The target was a DUF4890 domain-containing protein from a Flavobacteriales bacterium.

Target sequence: MKKLIILGAFILTAGLLNAQTQTKKVNQRQKNQTTRIAKGAKSGELTKKETKQLARQQRDIRKTKRNAKADGVVTRKERAVIHQKQNAANRNIKRKKNNSRSRN

Starting minibinder: DRRRRRERRRDDRRELMEIMQELIEIIIEAFLEDIEDALRQQQGQRNNHGSGRRPSPSPLRAASIIREAVKYIIIIVEIFRDLW

Predicted starting complex, target first:
Amino acid sequence: MKKLIILGAFILTAGLLNAQTQTKKVNQRQKNQTTRIAKGAKSGELTKKETKQLARQQRDIRKTKRNAKADGVVTRKERAVIHQKQNAANRNIKRKKNNSRSRN
Amino acid sequence: DRRRRRERRRDDRRELMEIMQELIEIIIEAFLEDIEDALRQQQGQRNNHGSGRRPSPSPLRAASIIREAVKYIIIIVEIFRDLW
């Protein structure tokens, strides 16, 4: 019994280290996109509705990241899904800031 | 008519607060994970624990990450203040 518990703890610990390392780029992109959304809202480049839409998109990305990390290992496919969602969010941020420049 | 304008304003402020909370949570979580990664990386690089001990992880790196996180949080809080 104790040997199984120790082995399980070792596997979980190794998985946690690996999972955190594999989401480093995801985390950097989250900080970047969240900052761009906040700055666009402050500058008026994003309307309130646009800011809400972009924030909800970031929430979805955060949930996808949490689900991928929940089992301790972020697979290559799970990372690809997160990056696809971050790519879509990046395009949305650019589009909405460009459209809002001619609006009040 | 006037009552509907007041309710719309109240709903708008609630939505702004929800947006602000969401962005702050995303920022805090991302920086906490960066701090955890930095600490675990330094622990994992210690291959001579117990003797010939190297200095402990630099508090300057952790402080730098925290200072950066505070900058982002201040920006988001200022947005909340400006939109009210």
């Amino acid at each position: 019994m104790k040997k199984l518990i120790i082995l399980g703890a070792f596997i979980l610990t190794a998985g946690l280290l690996n999972a955190q390392t594999q989401t480093k780029k995801v985390n950097q992109r989250q900080k970047n996109q969240t900052t761009r959304i906040a700055k666009g809202a402050k500058s008026g480049e994003l309307t309130k509705k646009e800011t809400k839409q972009l924030a909800r998109q970031q929430r979805d990305i955060r949930k996808t990241k949490r689900n991928a990390k929940a089992d301790g290992v972020v697979t290559r496919k799970e990372r690809a899904v997160i990056h696809q969602k971050q790519n879509a969010a990046n395009r949305n941020i650019k589009r909405k800031k460009n459209n809002s420049r001619s609006r009040n | 008519d006037r009552r509907r304008r007041r309710e719309r304003r109240r709903d708008d402020r609630r939505e702004l607060m929800e947006i602000m909370q969401e962005l702050i949570e995303i920022i805090i979580e991302a920086f906490l994970e960066d701090i955890e990664d930095a600490l675990r990386q330094q622990q994992g690089q210690r291959n001579n624990h117990g003797s010939g001990r190297r200095p402990s992880p630099s508090p300057l790196r952790a402080a730098s990450i925290i200072r950066e996180a505070v900058k982002y949080i201040i920006i988001i809080v200022e947005i909340f203040r400006d939109l009210w």

Nothing was tested at the bench, so all structures and binding outcomes here are computed predictions.

## Candidate 1: positions 22 and 29

With glutamine in place of Glu22 and aspartate in place of Glu29, binding would probably have been unaffected. Gln22 still rested against target Arg59 but lost the salt bridge. The shorter Asp29 kept its bridge to target Arg66 and merely leaned on Arg62. Those ion pairs seemed dispensable, or were offset by new contacts elsewhere. The starting design remained the parent sequence.

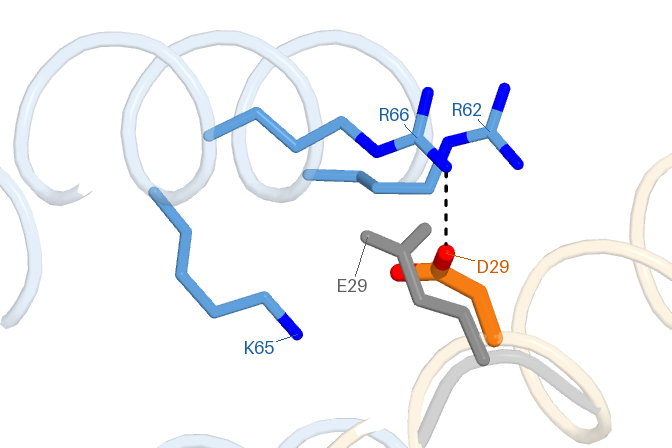
Aspartate (orange) in place of Glu29 (gray), with target Arg62, Lys65 and Arg66 in blue. Only one of the repeated predictions is pictured each time, with dashes for its possible hydrogen bonds; only those that persist from model to model count as bonds in the text.

## Candidate 2: position 12

The variant with valine in place of Asp12 was predicted to bind no differently from the parent sequence. A salt bridge to target Lys48 became a nonpolar contact with the same residue. Lysine has a hydrocarbon stem as well as a charged tip, which may be why either partner served. Asp12 stayed.

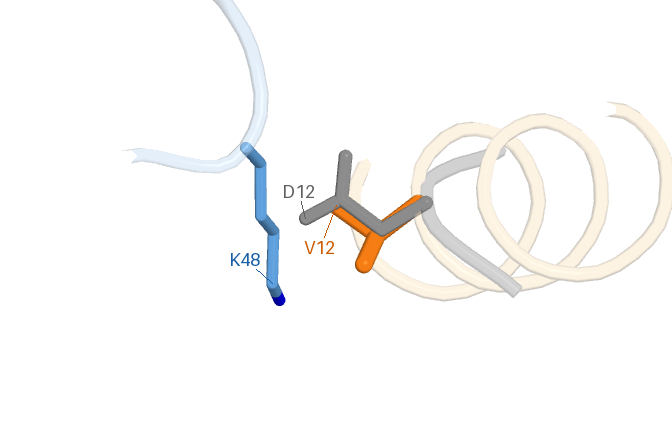
Valine in place of Asp12 beside target Lys48, with the old binder laid onto the new pose.

## Candidate 3: position 82

Serine in place of Asp82 brought no real change in predicted affinity. Both side chains only grazed target Lys42 in this comparison, so there was apparently little to lose. The mutation was dropped.

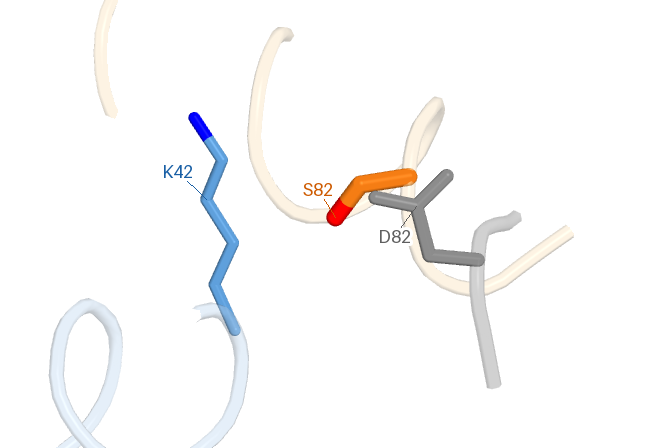
Serine in place of Asp82, with target Lys42.

## Candidate 4: position 76

With histidine in place of Ile76, modelled binding improved over the parent sequence. On the binder's second helix, isoleucine had just brushed target Ala38, whereas histidine lightly reached Thr34 and Thr35 too. A polar ring plausibly suited those threonines better. Elsewhere, binder Ile26 settled against target Thr34, and binder Asp34 and Tyr72 gained hydrogen bonds to target Asn27 and Asn32, respectively. This became the parent sequence.

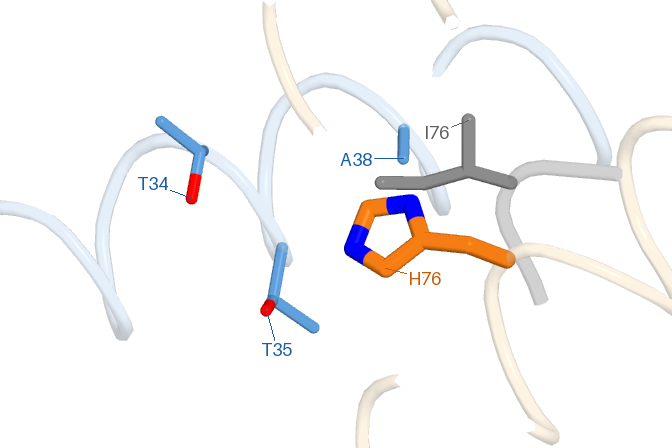
Histidine in place of Ile76, with target Thr34, Thr35 and Ala38.

## Candidate 5: position 34

The variant carrying tyrosine in place of Asp34 was predicted to bind far less tightly than the parent sequence. Aspartate had hydrogen-bonded to target Asn27 and formed a salt bridge with Lys31. Tyrosine removed the charge and added bulk, but the variant could not be placed reliably on the target, leaving the cause uncertain. Asp34 was retained.

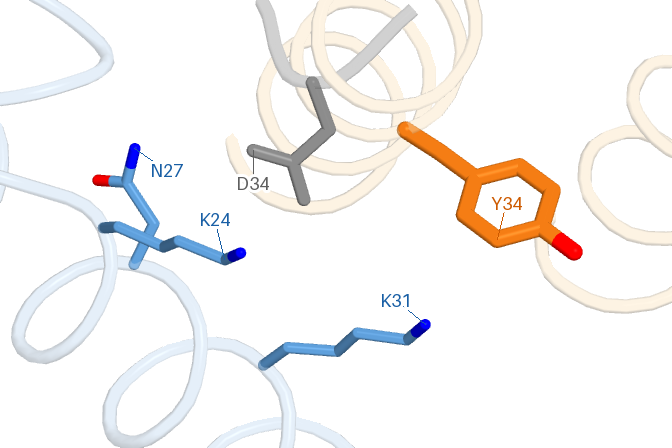
Tyrosine in place of Asp34, with target Lys24, Asn27 and Lys31.

## Candidate 6: position 33

Glutamine in place of Glu33 diminished predicted binding. Glutamate had bridged target Lys65 and Lys69 and hydrogen-bonded to Asn27, while glutamine only lay against Lys65 and hydrogen-bonded to it. Since the side chains are nearly the same size, the lost charge was the likely cause. The mutation was discarded.

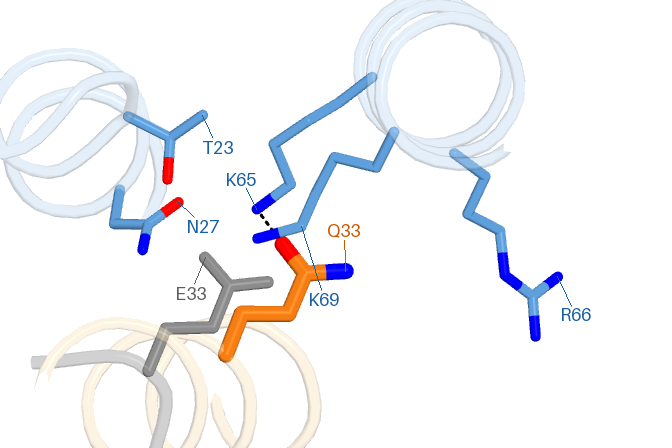
Glutamine in place of Glu33, with target Thr23, Asn27, Lys65, Arg66 and Lys69.

## Candidate 7: position 30

Putting methionine in place of Ala30 would probably have compromised binding severely. Alanine had nestled against target Asn27 and Lys31. Methionine touched Gln30 as well, but binder Leu16 lost its contact with target Lys48, and binder Ile26 with Thr34. The long side chain may have wedged the helices apart, so alanine stayed.

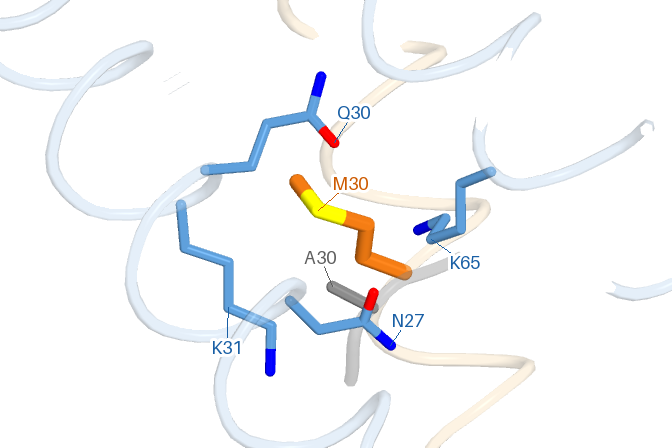
Methionine in place of Ala30, with target Asn27, Gln30, Lys31 and Lys65.

## Candidate 8: positions 16 and 44

The variant with methionine in place of Leu16 and glutamate in place of Gly44 was a stronger predicted binder than the parent sequence. Methionine lay against target Lys48 and Thr51, as leucine had, and neither residue at 44 made lasting contact with the target. The backbone of binder Ala30 gained a hydrogen bond to target Asn27. Methionine's flexibility might have helped, as might glutamate's charge and greater helix preference, but neither mutation was tested alone. Both entered the parent sequence.

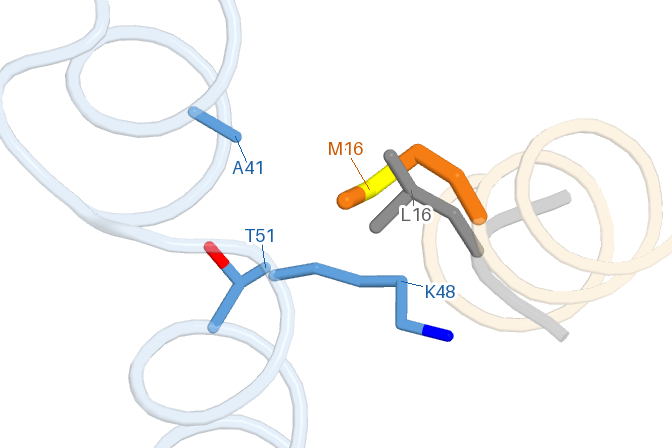
Methionine in place of Leu16, with target Ala41, Lys48 and Thr51.

## Candidate 9: position 83

Tyrosine in place of Leu83 gave a gain in computed affinity. Both residues only skimmed target Ala41 and Lys42, and binder Glu15 lost its salt bridge to target Lys52, so the contacts did not explain the gain. Tyr83 was carried into the parent sequence.

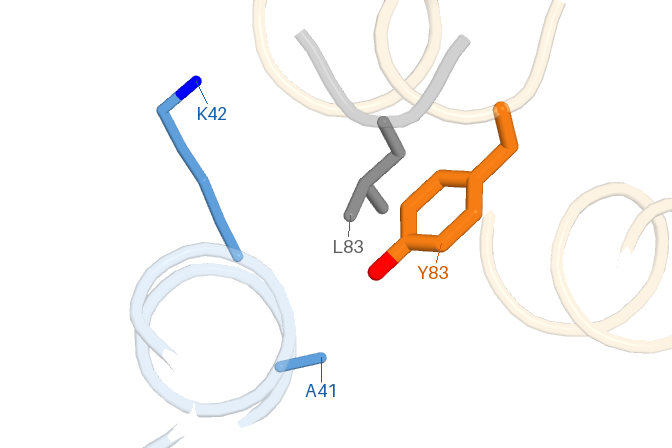
Tyrosine in place of Leu83, with target Ala41 and Lys42.

## Candidate 10: position 27

With tyrosine in place of Ile27, predicted binding deteriorated sharply. Isoleucine had fitted against target Lys31 and Thr34, but tyrosine kept only Lys31. Binder Leu23 also left target Ala38, and binder Glu25 lost its salt bridge to Arg62. The ring was probably too large for this spot in the middle of the interface, and it was not kept.

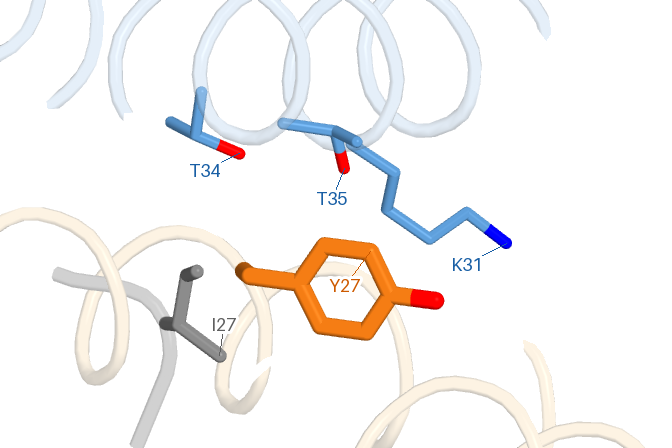
Tyrosine in place of Ile27, with target Lys31, Thr34 and Thr35.

## Candidate 11: position 72

The complex with histidine in place of Tyr72 was modelled as much weaker than that of the parent sequence. Tyrosine had covered target Lys31 and Thr35 and hydrogen-bonded to Asn32. Histidine made only glancing contact with Lys31 and Thr35 and lost the hydrogen bond, presumably for lack of reach. Tyr72 stayed.

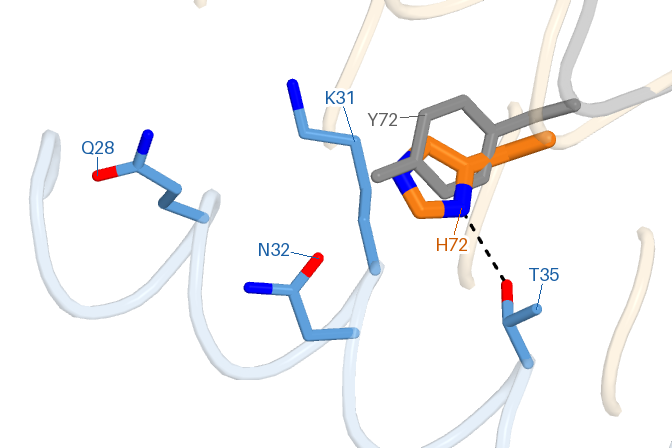
Histidine in place of Tyr72, with target Gln28, Lys31, Asn32 and Thr35.

## Candidate 12: positions 31 and 76

Methionine in place of Phe31, together with lysine in place of His76, greatly diminished expected binding. Phenylalanine had pressed against target Lys31, which methionine hardly reached. His76 hydrogen-bonded to target Thr35 in the parent sequence, whereas lysine found no consistent partner, and the binder shifted on the target. Losing the phenyl ring or adding positive charge near a basic surface could each have hurt, and the effects could not be separated. Neither mutation was kept.

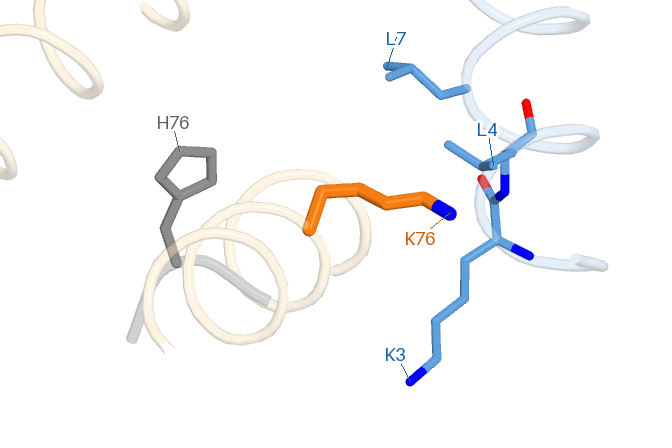
Lysine in place of His76, with target Lys3, Leu4 and Leu7 and the old binder laid onto the new pose.

## Candidate 13: position 34

With asparagine in place of Asp34, binding would probably have been badly compromised. Asparagine kept the hydrogen bond to target Asn27 and added one to the backbone of Lys24, but lost the salt bridge to Lys31. Binder Glu25 also parted from target Arg62. Both tyrosine and this similarly sized amide had now fared poorly, suggesting that the negative charge mattered. The parent sequence was unchanged.

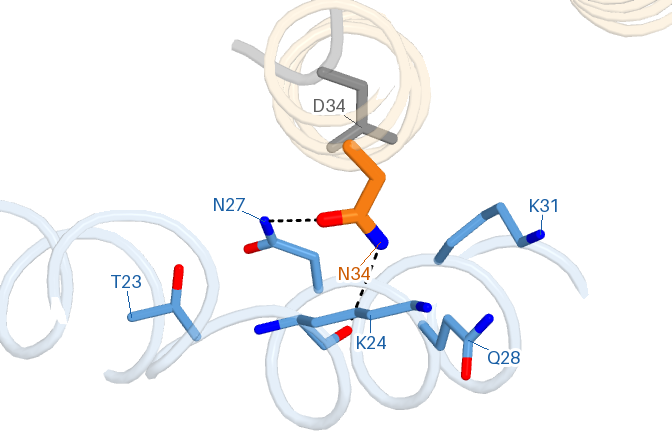
Asparagine in place of Asp34, with target Thr23, Lys24, Asn27, Gln28 and Lys31.

## Candidate 14: position 37

The variant with leucine in place of Asp37 was about equal to the parent sequence in predicted binding. Aspartate had no regular partner, while leucine met target Leu17 and Gln20. However, the hydrogen bonds from binder Ala30 to target Asn27 and from binder Tyr72 to Asn32 disappeared, perhaps cancelling any benefit. Leucine was not adopted.

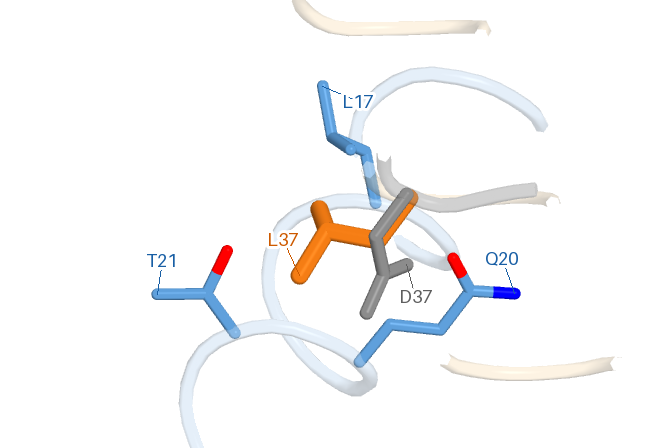
Leucine in place of Asp37, with target Leu17, Gln20 and Thr21 and the old binder laid onto the new pose.

## Candidate 15: position 78

Asparagine in place of Glu78 produced no appreciable change in computed affinity. Both residues sat at the fringe of the interface, scarcely meeting target Lys42, so this charge apparently contributed little. Glu78 stayed.

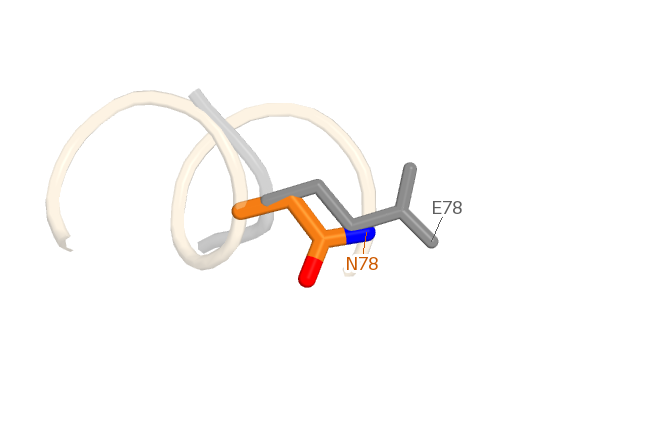
Asparagine in place of Glu78, with no target residue close enough to be drawn.

## Candidate 16: positions 34 and 72

With tyrosine in place of Asp34 and serine in place of Tyr72, modelled binding deteriorated steeply. Both original residues had engaged target Lys31, with hydrogen bonds to Asn27 and Asn32, respectively. No dependable arrangement of the complex emerged. Tyr34 alone had done the same in an earlier parent sequence, so serine's share was unknown. Both mutations were dropped.

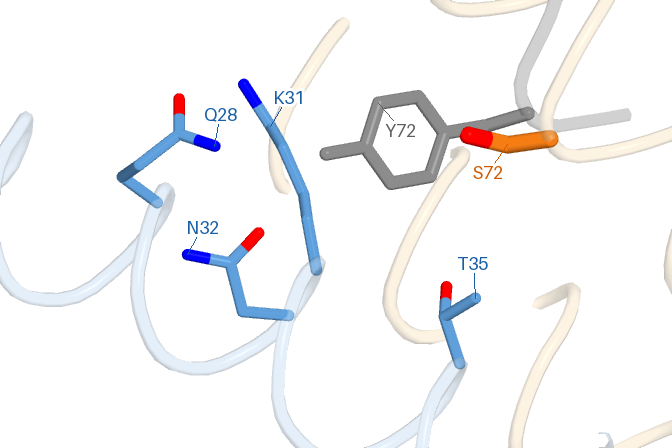
Serine in place of Tyr72, with target Gln28, Lys31, Asn32 and Thr35 and the variant laid onto the earlier design's pose.

## Candidate 17: position 61

The variant with aspartate in place of Arg61 was expected to bind about as tightly as the parent sequence. Neither side chain held a contact with the target, which probably explains why even a charge reversal mattered so little. The mutation was not kept.

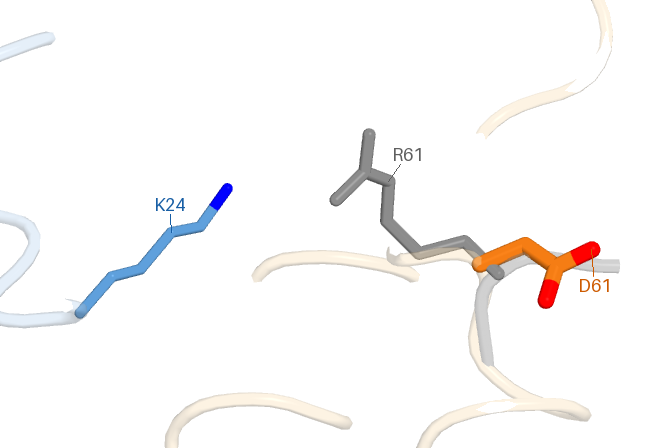
Aspartate in place of Arg61, with target Lys24.

## The resulting design and the target's preferences

The best design was candidate 9, with methionine in place of Leu16, glutamate in place of Gly44, histidine in place of Ile76 and tyrosine in place of Leu83. It was predicted to bind far better than the start, with a confidently modelled interface.

Final sequence: DRRRRRERRRDDRREMMEIMQELIEIIIEAFLEDIEDALRQQQEQRNNHGSGRRPSPSPLRAASIIREAVKYIIIHVEIFRDYW

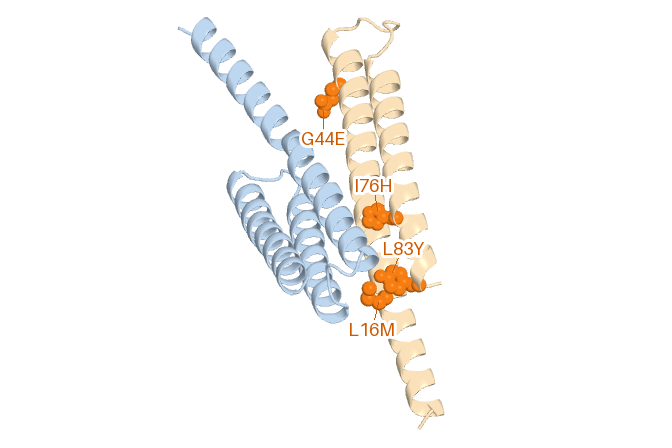
The whole final complex, with the target pale blue, the binder pale orange and the side chains that differ from the start as orange spheres.

Against this basic, helical target, the predictions favored well-placed acids on the binder's first helix, above all Asp34 facing target Lys31 and Asn27, and Glu33 facing Lys65 and Lys69. Even closely matched amides were poor substitutes. Charge seemed less important at binder positions 12, 22, 61, 78 and 82.

Beside those acids, the models favored a close nonpolar fit, with tiny Ala30 against target Asn27 and Lys31, and branched Ile27 against Lys31 and Thr34. Binder Leu23, Ile26 and Ile79 also lined the interface but were never varied, and Phe31 was changed only in a pair. On the second helix, the preference was for polar rings, with Tyr72 reaching target Lys31, Asn32 and Thr35, and His76 hydrogen-bonding to Thr35. Tyr83 and the Met16 and Glu44 pair were favored for less clear reasons.

The changes to avoid, by these predictions, were neutralizing binder position 33 or 34, adding bulk at 27 or 30, and shortening the side chain at 72.